An arginine standing on a β-strand gives this site its character: a strong positive charge, with a lysine on the same strand and leucines close by to offer grease. The target is an IraD/Gp25-like domain-containing protein from Gammaproteobacteria, and the binder is an antibody Fv, with heavy chain HC and light chain LC. Every structure and every outcome here comes from a prediction model; no assay has measured any of it.

Target sequence: MQGMNNETGKVIDSVSHLKQSIIDIITTPIGSRVMRRDYGCGLFSLIDSPVNATLIAGIRTSVIEALDRYEPRVKVRKVEVNSIESGVISISLEALYLLENRMFTLEDLKVEQR

Starting design: VH: QVQLQESGAELVRPGASVKLSCKASGYAVTDYSMNWVKQRPGQGLEWIGNILTDESNINYNQKFKDKATLTVDKSSNTAYIQLSSPTSEDSAVYYCTRMGTILDYWGQGTTLTVSA VL: DIQLTQSPALMSASPGEKVTMTCSASSSVDDAYWYQQKPRSSPKPWIYLTDELASGVPARFSGSGSGTSYSLTISSMEAEDAATYYCQQDIDLTSTFGGGTKLELK

Predicted structure:
């Protein structure tokens, strides 16, 4: 499903709107939206935790739970935590667009902690 | 709160078509793939099929393609499974369950008994 | 169609014992998914994406595997772990369940 941005006339990749939604969900802390306080991702509550396998598993779980709740058009196939550095988490993700049975990836999504 | 509420137990005669329902609350039933699973007494789980959005997006286990018909009704937020020409082999508990990354919410199950 | 064979079909373990059960696929799959079911109850999501614990699942559970061979491990059996465990795969927008492993408390 390819879309058309009528204001610019550019052809938009059929998964680009899914990628935009995924980025918004993952980069929004739960409780930060005035009109949707439950919207977002729980990974931000893991700030200040020691970097170890437990933290990495918690980040993956938080991402999967957020996407399952707020982006039902995709099924998560893989979540990798590429790096955790002071203030920045890098995540790569593989997902299936269910209606088109089409895999896509988001690589090196950087989530900044403030 | 996501919940799946299935219809009550059914006792049917062989050959009498039956339709079971699964009412979703806490989300729109058309937003997630709704899956149906059969379990005979003392037996394992058997996937029947799923429906996403409407009848143009259905996948069936080949074993059930001539037995089961899956539908959804957006206005009542309810998914249905219809079983044609039931036999004693169709006596089982039927679950509806929603697909996220895993089948994350399950109905309580509907017991179907096909009398001899 | 991909078929999943779980082994053993039935097993017992005493409290504190390590438990391992397996799920073998007839051809390569991307991941295994696991469900716990107790009598007269609906299945519960347990492990997804091979090794991710579902919410509320005790840390003594783990999953592993790739290709055609997957496993669920309990590092130390507890009485509440007695249940039937099912593996699942869902390649190509369809699903297959294994036949289940019934785990009993010895």
């Amino acid at each position: 499903m390819q879309g058309m941005n009528n204001e610019t006339g550019k052809v938009i990749d059929s998964v680009s709107h899914l990628k935009q939604s995924i980025i918004d969900i993952i980069t929004t802390p739960i409780g930060s939206r005035v009109m949707r306080r439950d919207y977002g991702c729980g990974l931000f509550s893991l700030i200040d935790s020691p970097v170890n396998a437990t933290l990495i598993a918690g980040i993956r779980t938080s991402v999967i739970e957020a996407l399952d709740r707020y982006e039902p058009r995709v099924k998560v196939r893989k979540v990798e935590v590429n790096s955790i550095e002071s203030g920045v988490i890098s995540i790569s993700l593989e997902a299936l667009y269910l209606l088109e049975n089409r895999m896509f990836t988001l690589e090196d999504l950087k989530v900044e902690q403030r | 709160q996501v919940q799946l509420q299935e219809s009550g137990a059914e006792l049917v005669r062989p050959g009498a078509s039956v339709k079971l329902s699964c009412k979703a609350s806490g989300y729109a039933v058309t937003d997630y793939s709704m899956n149906w699973v059969k379990q005979r007494p003392g037996q394992g789980l058997e996937w029947i099929g799923n429906i996403l959005t409407d009848e143009s997006n259905i996948n069936y286990n080949q074993k059930f393609k001539d037995k089961a018909t899956l539908t959804v009704d957006k206005s009542s937020n309810t998914a249905y499974i219809q079983l044609s020409s039931p036999t004693s082999e169709d006596s089982a508990v039927y679950y509806c369950t929603r697909m996220g990354t895993i089948l994350d919410y399950w109905g309580q199950g509907t017991t179907l008994t096909v009398s001899a | 169609d991909i078929q999943l064979t779980q082994s053993p079909a039935l097993m017992s373990a005493s409290p504190g014992e390590k438990v391992t059960m397996t799920c073998s696929a007839s051809s390569s799959v991307d991941d295994a998914y696991w469900y716990q079911q107790k009598p007269r109850s609906s299945p519960k999501p347990w492990i997804y994406l091979t090794d991710e614990l579902a919410s509320g699942v005790p840390a003594r559970f783990s999953g592993s595997g790739s290709g055609t061979s997957y496993s669920l491990t309990i590092s130390s059996m507890e009485a509440e772990d007695a249940a039937t465990y099912y593996c699942q795969q869902d390649i190509d927008l369809t699903s297959t369940f294994g036949g289940g492993t019934k785990l009993e408390l010895k």

Residues are numbered sequentially along each chain. The arginine is target R77 and the lysine is K75. Target helices add R60, I64, D68, L98 and L99, and a loop adds P72. In the starting model, LC D30 forms a salt bridge with R77, LC D90 with K75, and LC D51 and E52 with R60. HC T101 sits against I64 and hydrogen-bonds to D68, while HC Y32 and D31 rest on P72. This design is the first incumbent.

If we swap in the HC N57->F variant, does the binder hold onto the target any differently?

Prediction: yes, it loses hold by a large margin, and the incumbent stays. N57, in CDR-H2, makes only marginal contact with target L99. The model finds no reliable placement for F57, so its new contacts cannot be read. Phenylalanine is much larger than asparagine and may simply not fit, but that is an inference.

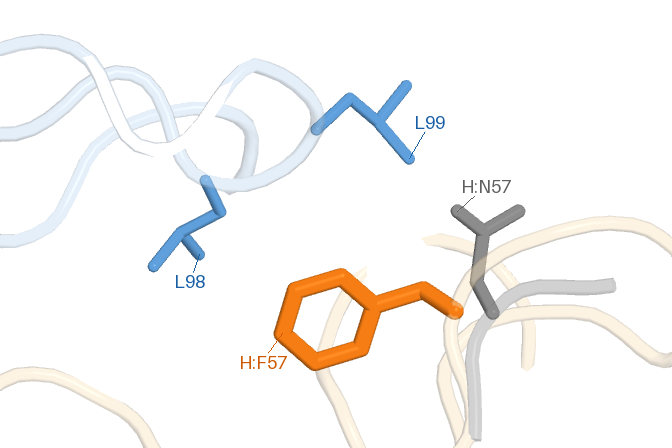
HC N57->F laid onto the earlier design's pose, near target L98 and L99, with the old side chain gray, the new one orange and the target's residues blue. Each close-up shows one of several predicted models, with close polar atoms joined by dashes; the discussion ignores those that don't recur across predictions.

Does HC S33->I weaken the interaction between the binder and the target?

Prediction: no, the interaction tightens, and this design becomes the incumbent. S33, in CDR-H1, has no lasting contact with the target; I33 lies against target L98. LC L93 also moves from N101 to K75, L96 and L98, while HC L52 gives up L98 and keeps L99. A likely reason is that a greasy side chain suits a leucine better than a small polar one does.

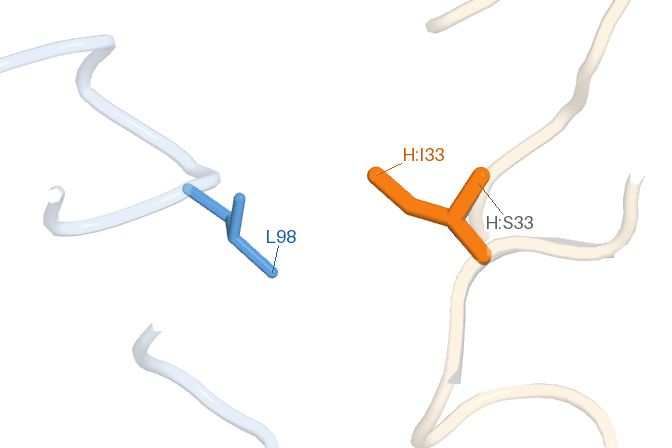
HC S33->I beside target L98.

Explain what HC D31->I does to the binding of the binder.

Prediction: it impairs binding, so the incumbent stays. D31, in CDR-H1, rests on target P72, and I31 does the same. The listed contact is unchanged and does not explain the loss. Perhaps this position prefers a polar side chain.

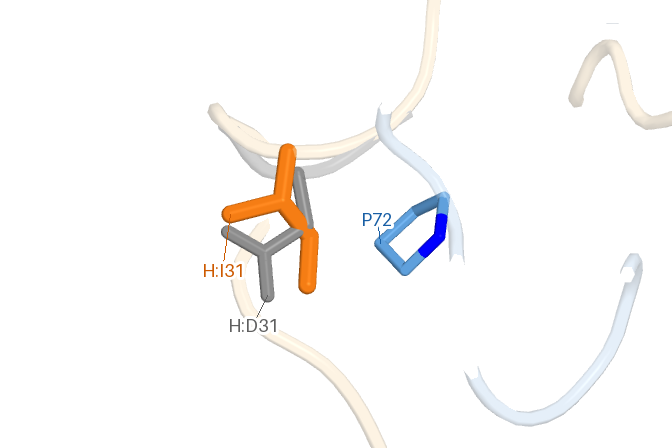
HC D31->I beside target P72.

Could you please describe how the HC D31->N + LC L53->F variant fares against the target compared with the incumbent?

Prediction: about equally, and the edits are not carried forward. HC N31 still rests on P72. It lacks aspartate's charge but remains polar, which fits the idea that polarity matters more than charge here. In CDR-L2, the backbone of L53 hydrogen-bonds to target T61, whereas F53 only grazes that residue. With both edits made together, a small gain from one could hide a small loss from the other.

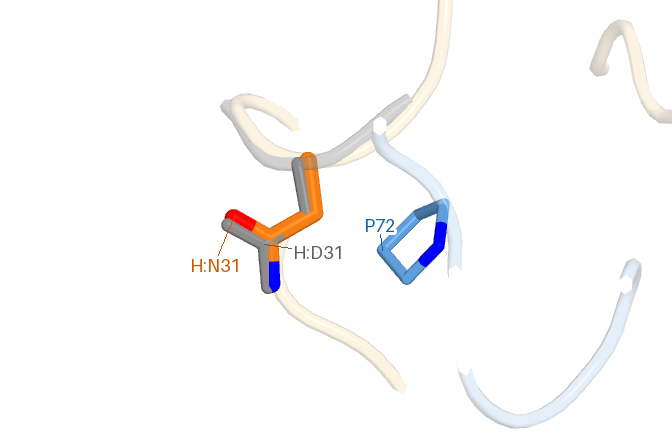
HC D31->N beside target P72.

If we swap in the LC D31->G variant, does the binder hold onto the target any differently?

Prediction: yes, it holds on better, and it takes over as the incumbent. D31, in CDR-L1, only brushes target R77, and G31 has no lasting contact at all. The gains appear next door: LC D30 is modelled in a salt bridge with R77, and LC E52 adds a hydrogen bond to T61. Since D31 did little itself, the improvement probably comes through these neighbors, though the contacts don't show how.

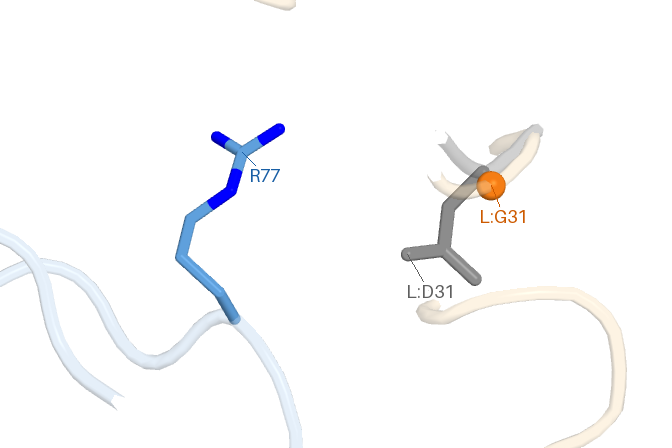
LC D31->G near target R77.

Does LC D30->W + LC Y48->V weaken the interaction between the binder and the target?

Prediction: yes, it weakens the interaction, and the incumbent stays. D30 has a salt bridge with R77; W30 instead lies against R77 and M103. Y48, a framework residue, touches I64, but the smaller V48 does not. HC T101 gains contact with V76 and LC Y33 a hydrogen bond to R77, while E52 loses its bond to T61. Giving up a negative charge beside an arginine is a plausible cost, but the two edits cannot be separated.

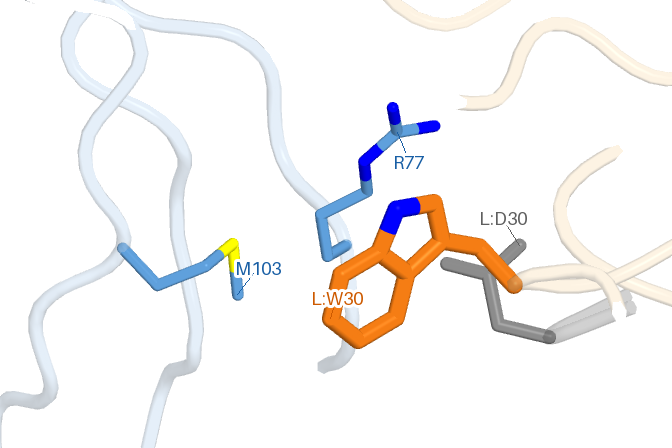
LC D30->W near target R77 and M103.

Explain what HC G100->R + LC D51->Y does to the binding of the binder.

Prediction: it leaves binding essentially unchanged, so the incumbent stays. In CDR-H3, the backbone of residue 100 keeps its hydrogen bond to K75. The new arginine side chain adds a salt bridge with D68 and hydrogen bonds to the backbone of L67, D68, E71 and V74. In CDR-L2, however, D51 loses its salt bridge with R60, which Y51 scarcely reaches. HC D31 also leaves P72, and Y32 its bond to the D68 backbone. The new charge pairing may be offset by what is lost.

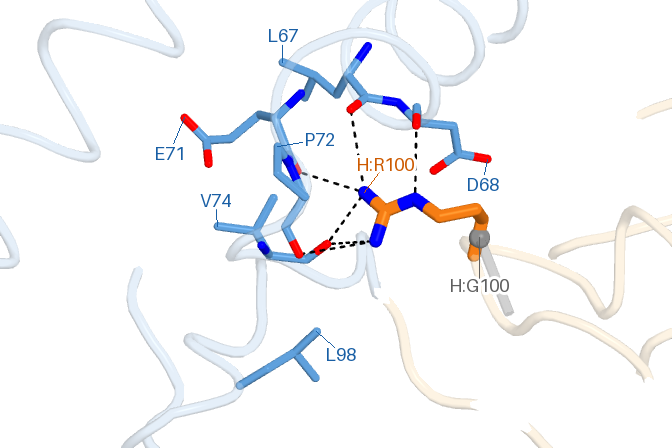
HC G100->R among target L67, D68, E71, P72, V74 and L98.

Could you please describe how the HC N57->A + LC L49->Q variant fares against the target compared with the incumbent?

Prediction: it fares far worse, and the incumbent stays. A57 loses N57's slight contact with L99. In CDR-L2, L49 lies against I64 and R77; Q49 keeps R77 and hydrogen-bonds to the backbone of V76 and R77, but leaves I64. Elsewhere, the HC G100 backbone bond to K75 and the L93 contact with K75 disappear. Swapping a greasy side chain for a polar one beside an isoleucine may contribute, yet neither edit can be blamed alone.

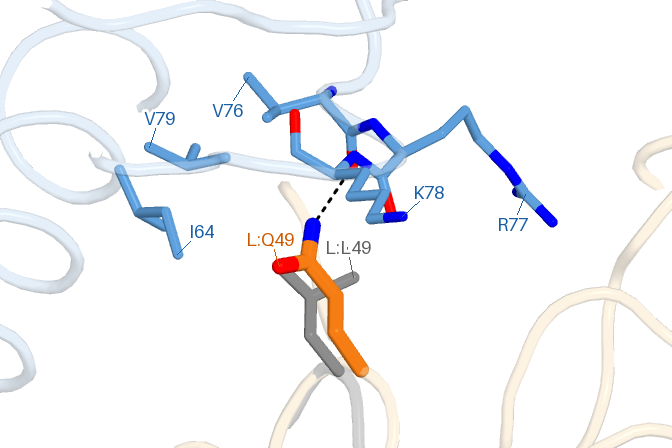
LC L49->Q among target I64, V76, R77, K78 and V79.

If we swap in the LC D90->F variant, does the binder hold onto the target any differently?

Prediction: yes, it loses hold badly, and the incumbent stays. D90, in CDR-L3, now forms salt bridges with both K75 and R77. The model cannot place F90 reliably. The likely problem is that phenylalanine has no charge to offer two positively charged partners.

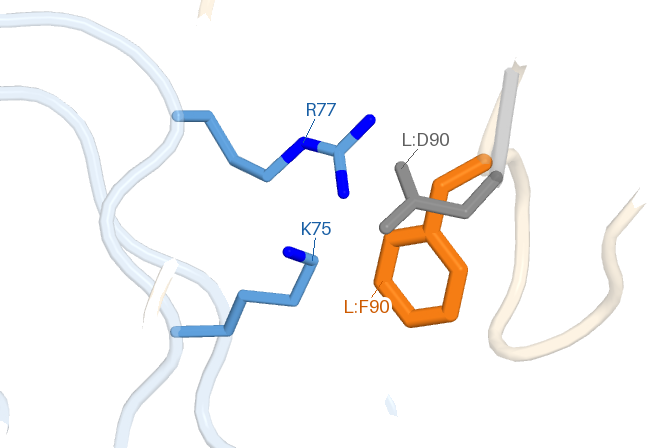
LC D90->F laid onto the earlier design's pose, near target K75 and R77.

Does HC T101->I + LC D90->E weaken the interaction between the binder and the target?

Prediction: yes, it weakens the interaction severely, and the incumbent stays. T101, in CDR-H3, touches I64 and hydrogen-bonds to D68 through its side chain, with backbone bonds to D68 and K75. I101 keeps the backbone bonds but loses the side-chain bond and I64, touching D68 and V76 instead. E90 keeps its salt bridge with R77 but not the one with K75. LC D30 also loses R77, HC D31 loses P72, and HC Y32 its bond to the D68 backbone. Isoleucine cannot replace threonine's hydroxyl, a plausible part of the loss, but the pair leaves the shares unknown.

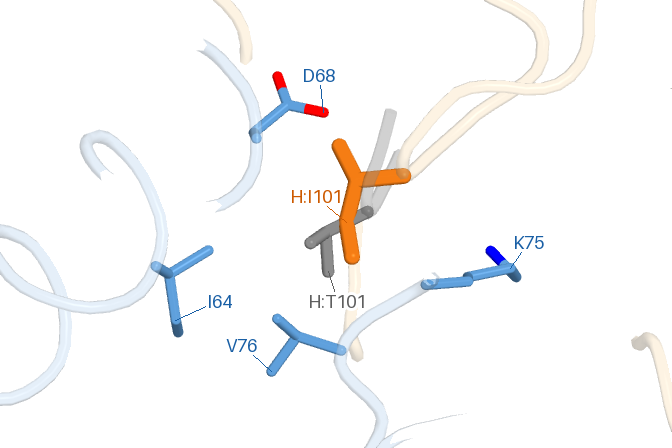
HC T101->I among target I64, D68, K75 and V76.

Explain what HC L52->Y + HC G100->A does to the binding of the binder.

Prediction: it enhances binding, and this design becomes the incumbent. In CDR-H2, L52 touches L99 alone, while Y52 covers both L98 and L99. A100 keeps the backbone hydrogen bond to K75 and adds contact with D68. HC D104, an acid previously close to the like-charged D68, is no longer listed near it. The broad aromatic ring of tyrosine may suit the leucine pair, but the credit belongs to the two edits jointly.

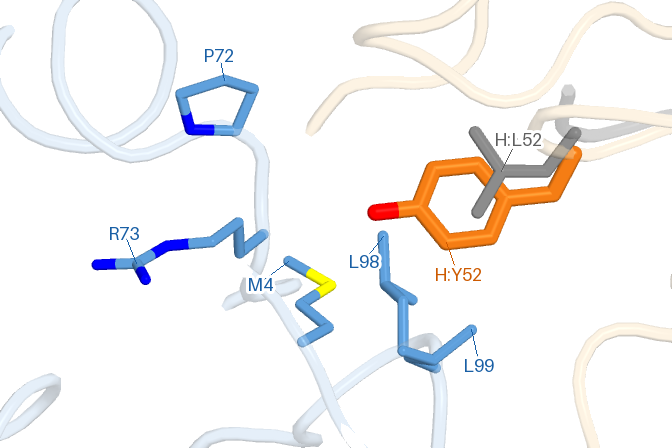
HC L52->Y among target M4, P72, R73, L98 and L99.

Could you please describe how the LC G31->N + LC A32->I variant fares against the target compared with the incumbent?

Prediction: about equally, so the incumbent stays. The N31 side chain hydrogen-bonds to the backbone of R77, where G31 made no lasting contact. Residue 32 has none before or after. The extra polar bond brings no visible benefit, and the contacts don't say why.

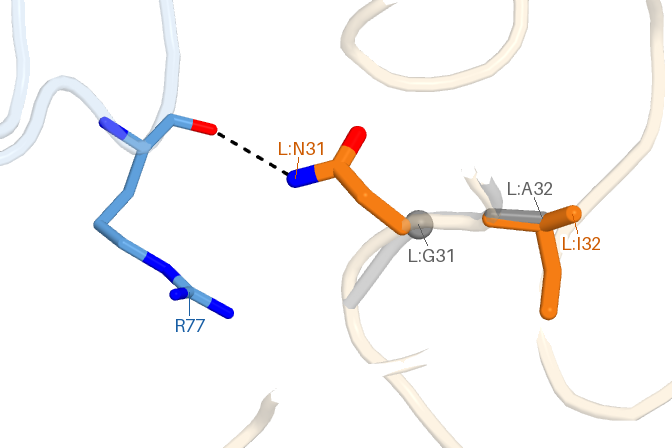
LC G31->N + LC A32->I near target R77.

If we swap in the HC T101->M variant, does the binder hold onto the target any differently?

Prediction: yes, it loses hold, and the incumbent stays. M101 still touches I64, adds V76 and keeps the backbone bonds to D68 and K75. What goes is the side-chain hydrogen bond to D68, along with HC D31's contact with P72 and the A100 backbone bond to K75. Methionine has no hydroxyl, so the added grease probably fails to repay the lost polar contact.

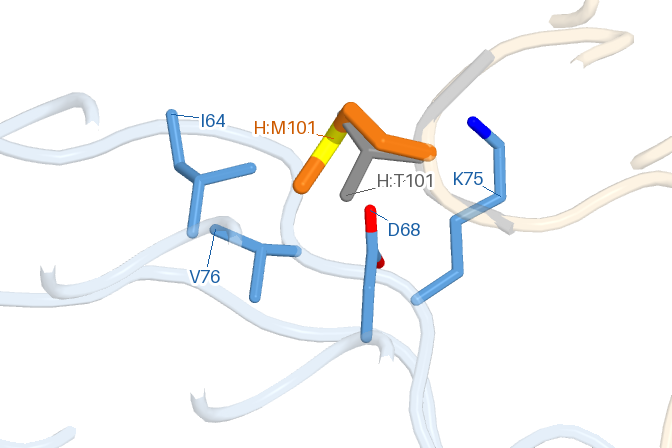
HC T101->M among target I64, D68, K75 and V76.

Does HC T101->Y weaken the interaction between the binder and the target?

Prediction: yes, it weakens the interaction, and the incumbent stays. Y101 touches I64 and D68 and keeps the backbone bond to K75, but both hydrogen bonds to D68 are gone. HC D104 comes close to D68 again, like charge facing like. HC D31 leaves P72, Y32 loses its bond to the R69 backbone, and A100 its contact with D68. Tyrosine does carry a hydroxyl, so its much greater size is the likelier trouble.

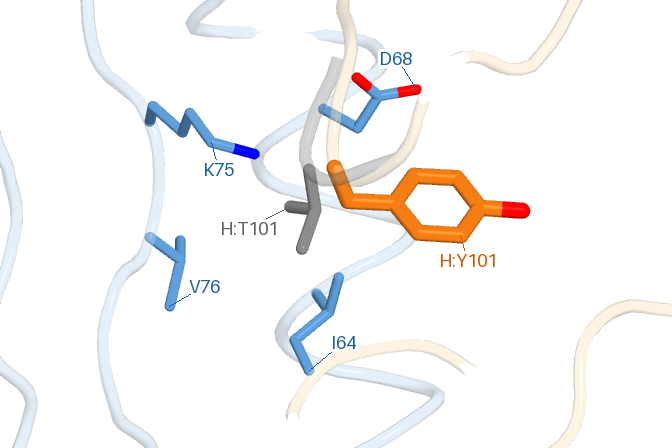
HC T101->Y among target I64, D68, K75 and V76.

Explain what LC E52->R + LC D90->G does to the binding of the binder.

Prediction: it impairs binding drastically, and the incumbent stays. E52 forms a salt bridge with R60 and a hydrogen bond to T61; D90 pairs with K75 and R77. Neither replacement can be placed reliably. One edit sets a positive charge near R60 and the other removes a negative one, so lost charge pairing is a reasonable inference, though not one that can be divided between them.

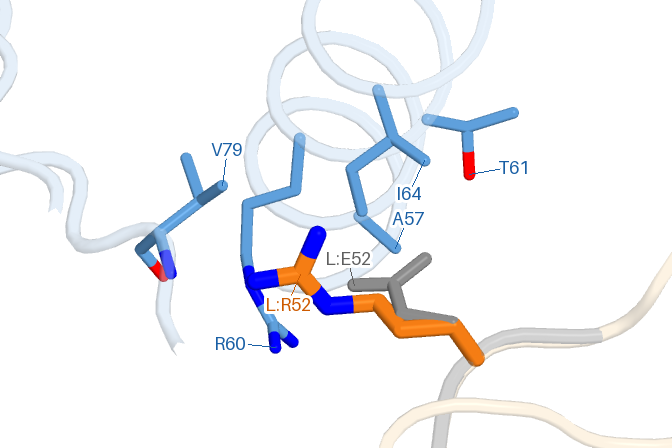
LC E52->R laid onto the earlier design's pose, among target A57, R60, T61, I64 and V79.

The best design overall therefore carries HC S33->I, HC L52->Y, HC G100->A and LC D31->G, and is predicted to bind far better than the starting design.

Final design: VH: QVQLQESGAELVRPGASVKLSCKASGYAVTDYIMNWVKQRPGQGLEWIGNIYTDESNINYNQKFKDKATLTVDKSSNTAYIQLSSPTSEDSAVYYCTRMATILDYWGQGTTLTVSA VL: DIQLTQSPALMSASPGEKVTMTCSASSSVDGAYWYQQKPRSSPKPWIYLTDELASGVPARFSGSGSGTSYSLTISSMEAEDAATYYCQQDIDLTSTFGGGTKLELK

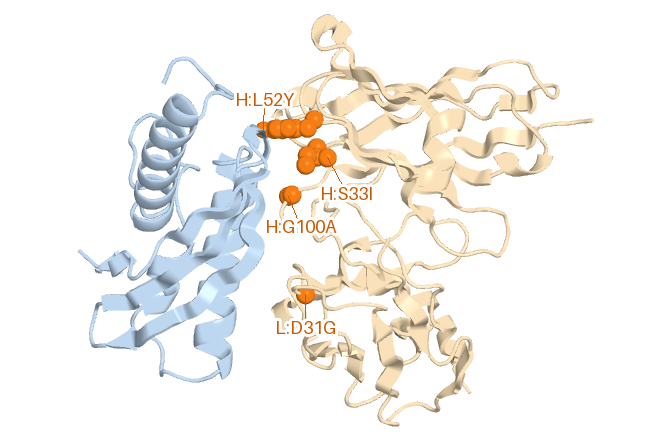
The whole final complex, with the target pale blue, the binder pale orange and the side chains that differ from the start shown as orange spheres.

What does this target want from a binder? The predictions favor acids on the light chain facing its basic patch. D90, between K75 and R77, is the clearest case: phenylalanine alone is predicted to be ruinous, and glutamate and glycine each appear in designs that fare far worse, though alongside other edits. Keeping D30 for R77 and E52 for R60 and T61 is also favored, on less isolated evidence. D51 pairs with R60 too, but its loss is tolerated when HC G100->R comes with it.

Against L98 and L99, the predictions favor grease and aromatic surface: isoleucine at HC 33 and, with alanine at HC 100, tyrosine at HC 52. HC 101 is best left as threonine, small and able to hydrogen-bond to D68; methionine and tyrosine each weaken the predicted binding, as does isoleucine in a paired edit. HC 31 appears to want a polar side chain on P72, and LC 31 needs no acid. Avoid phenylalanine at HC 57, and be wary of trading away the greasy LC L49 beside I64, a caution that rests on a paired edit.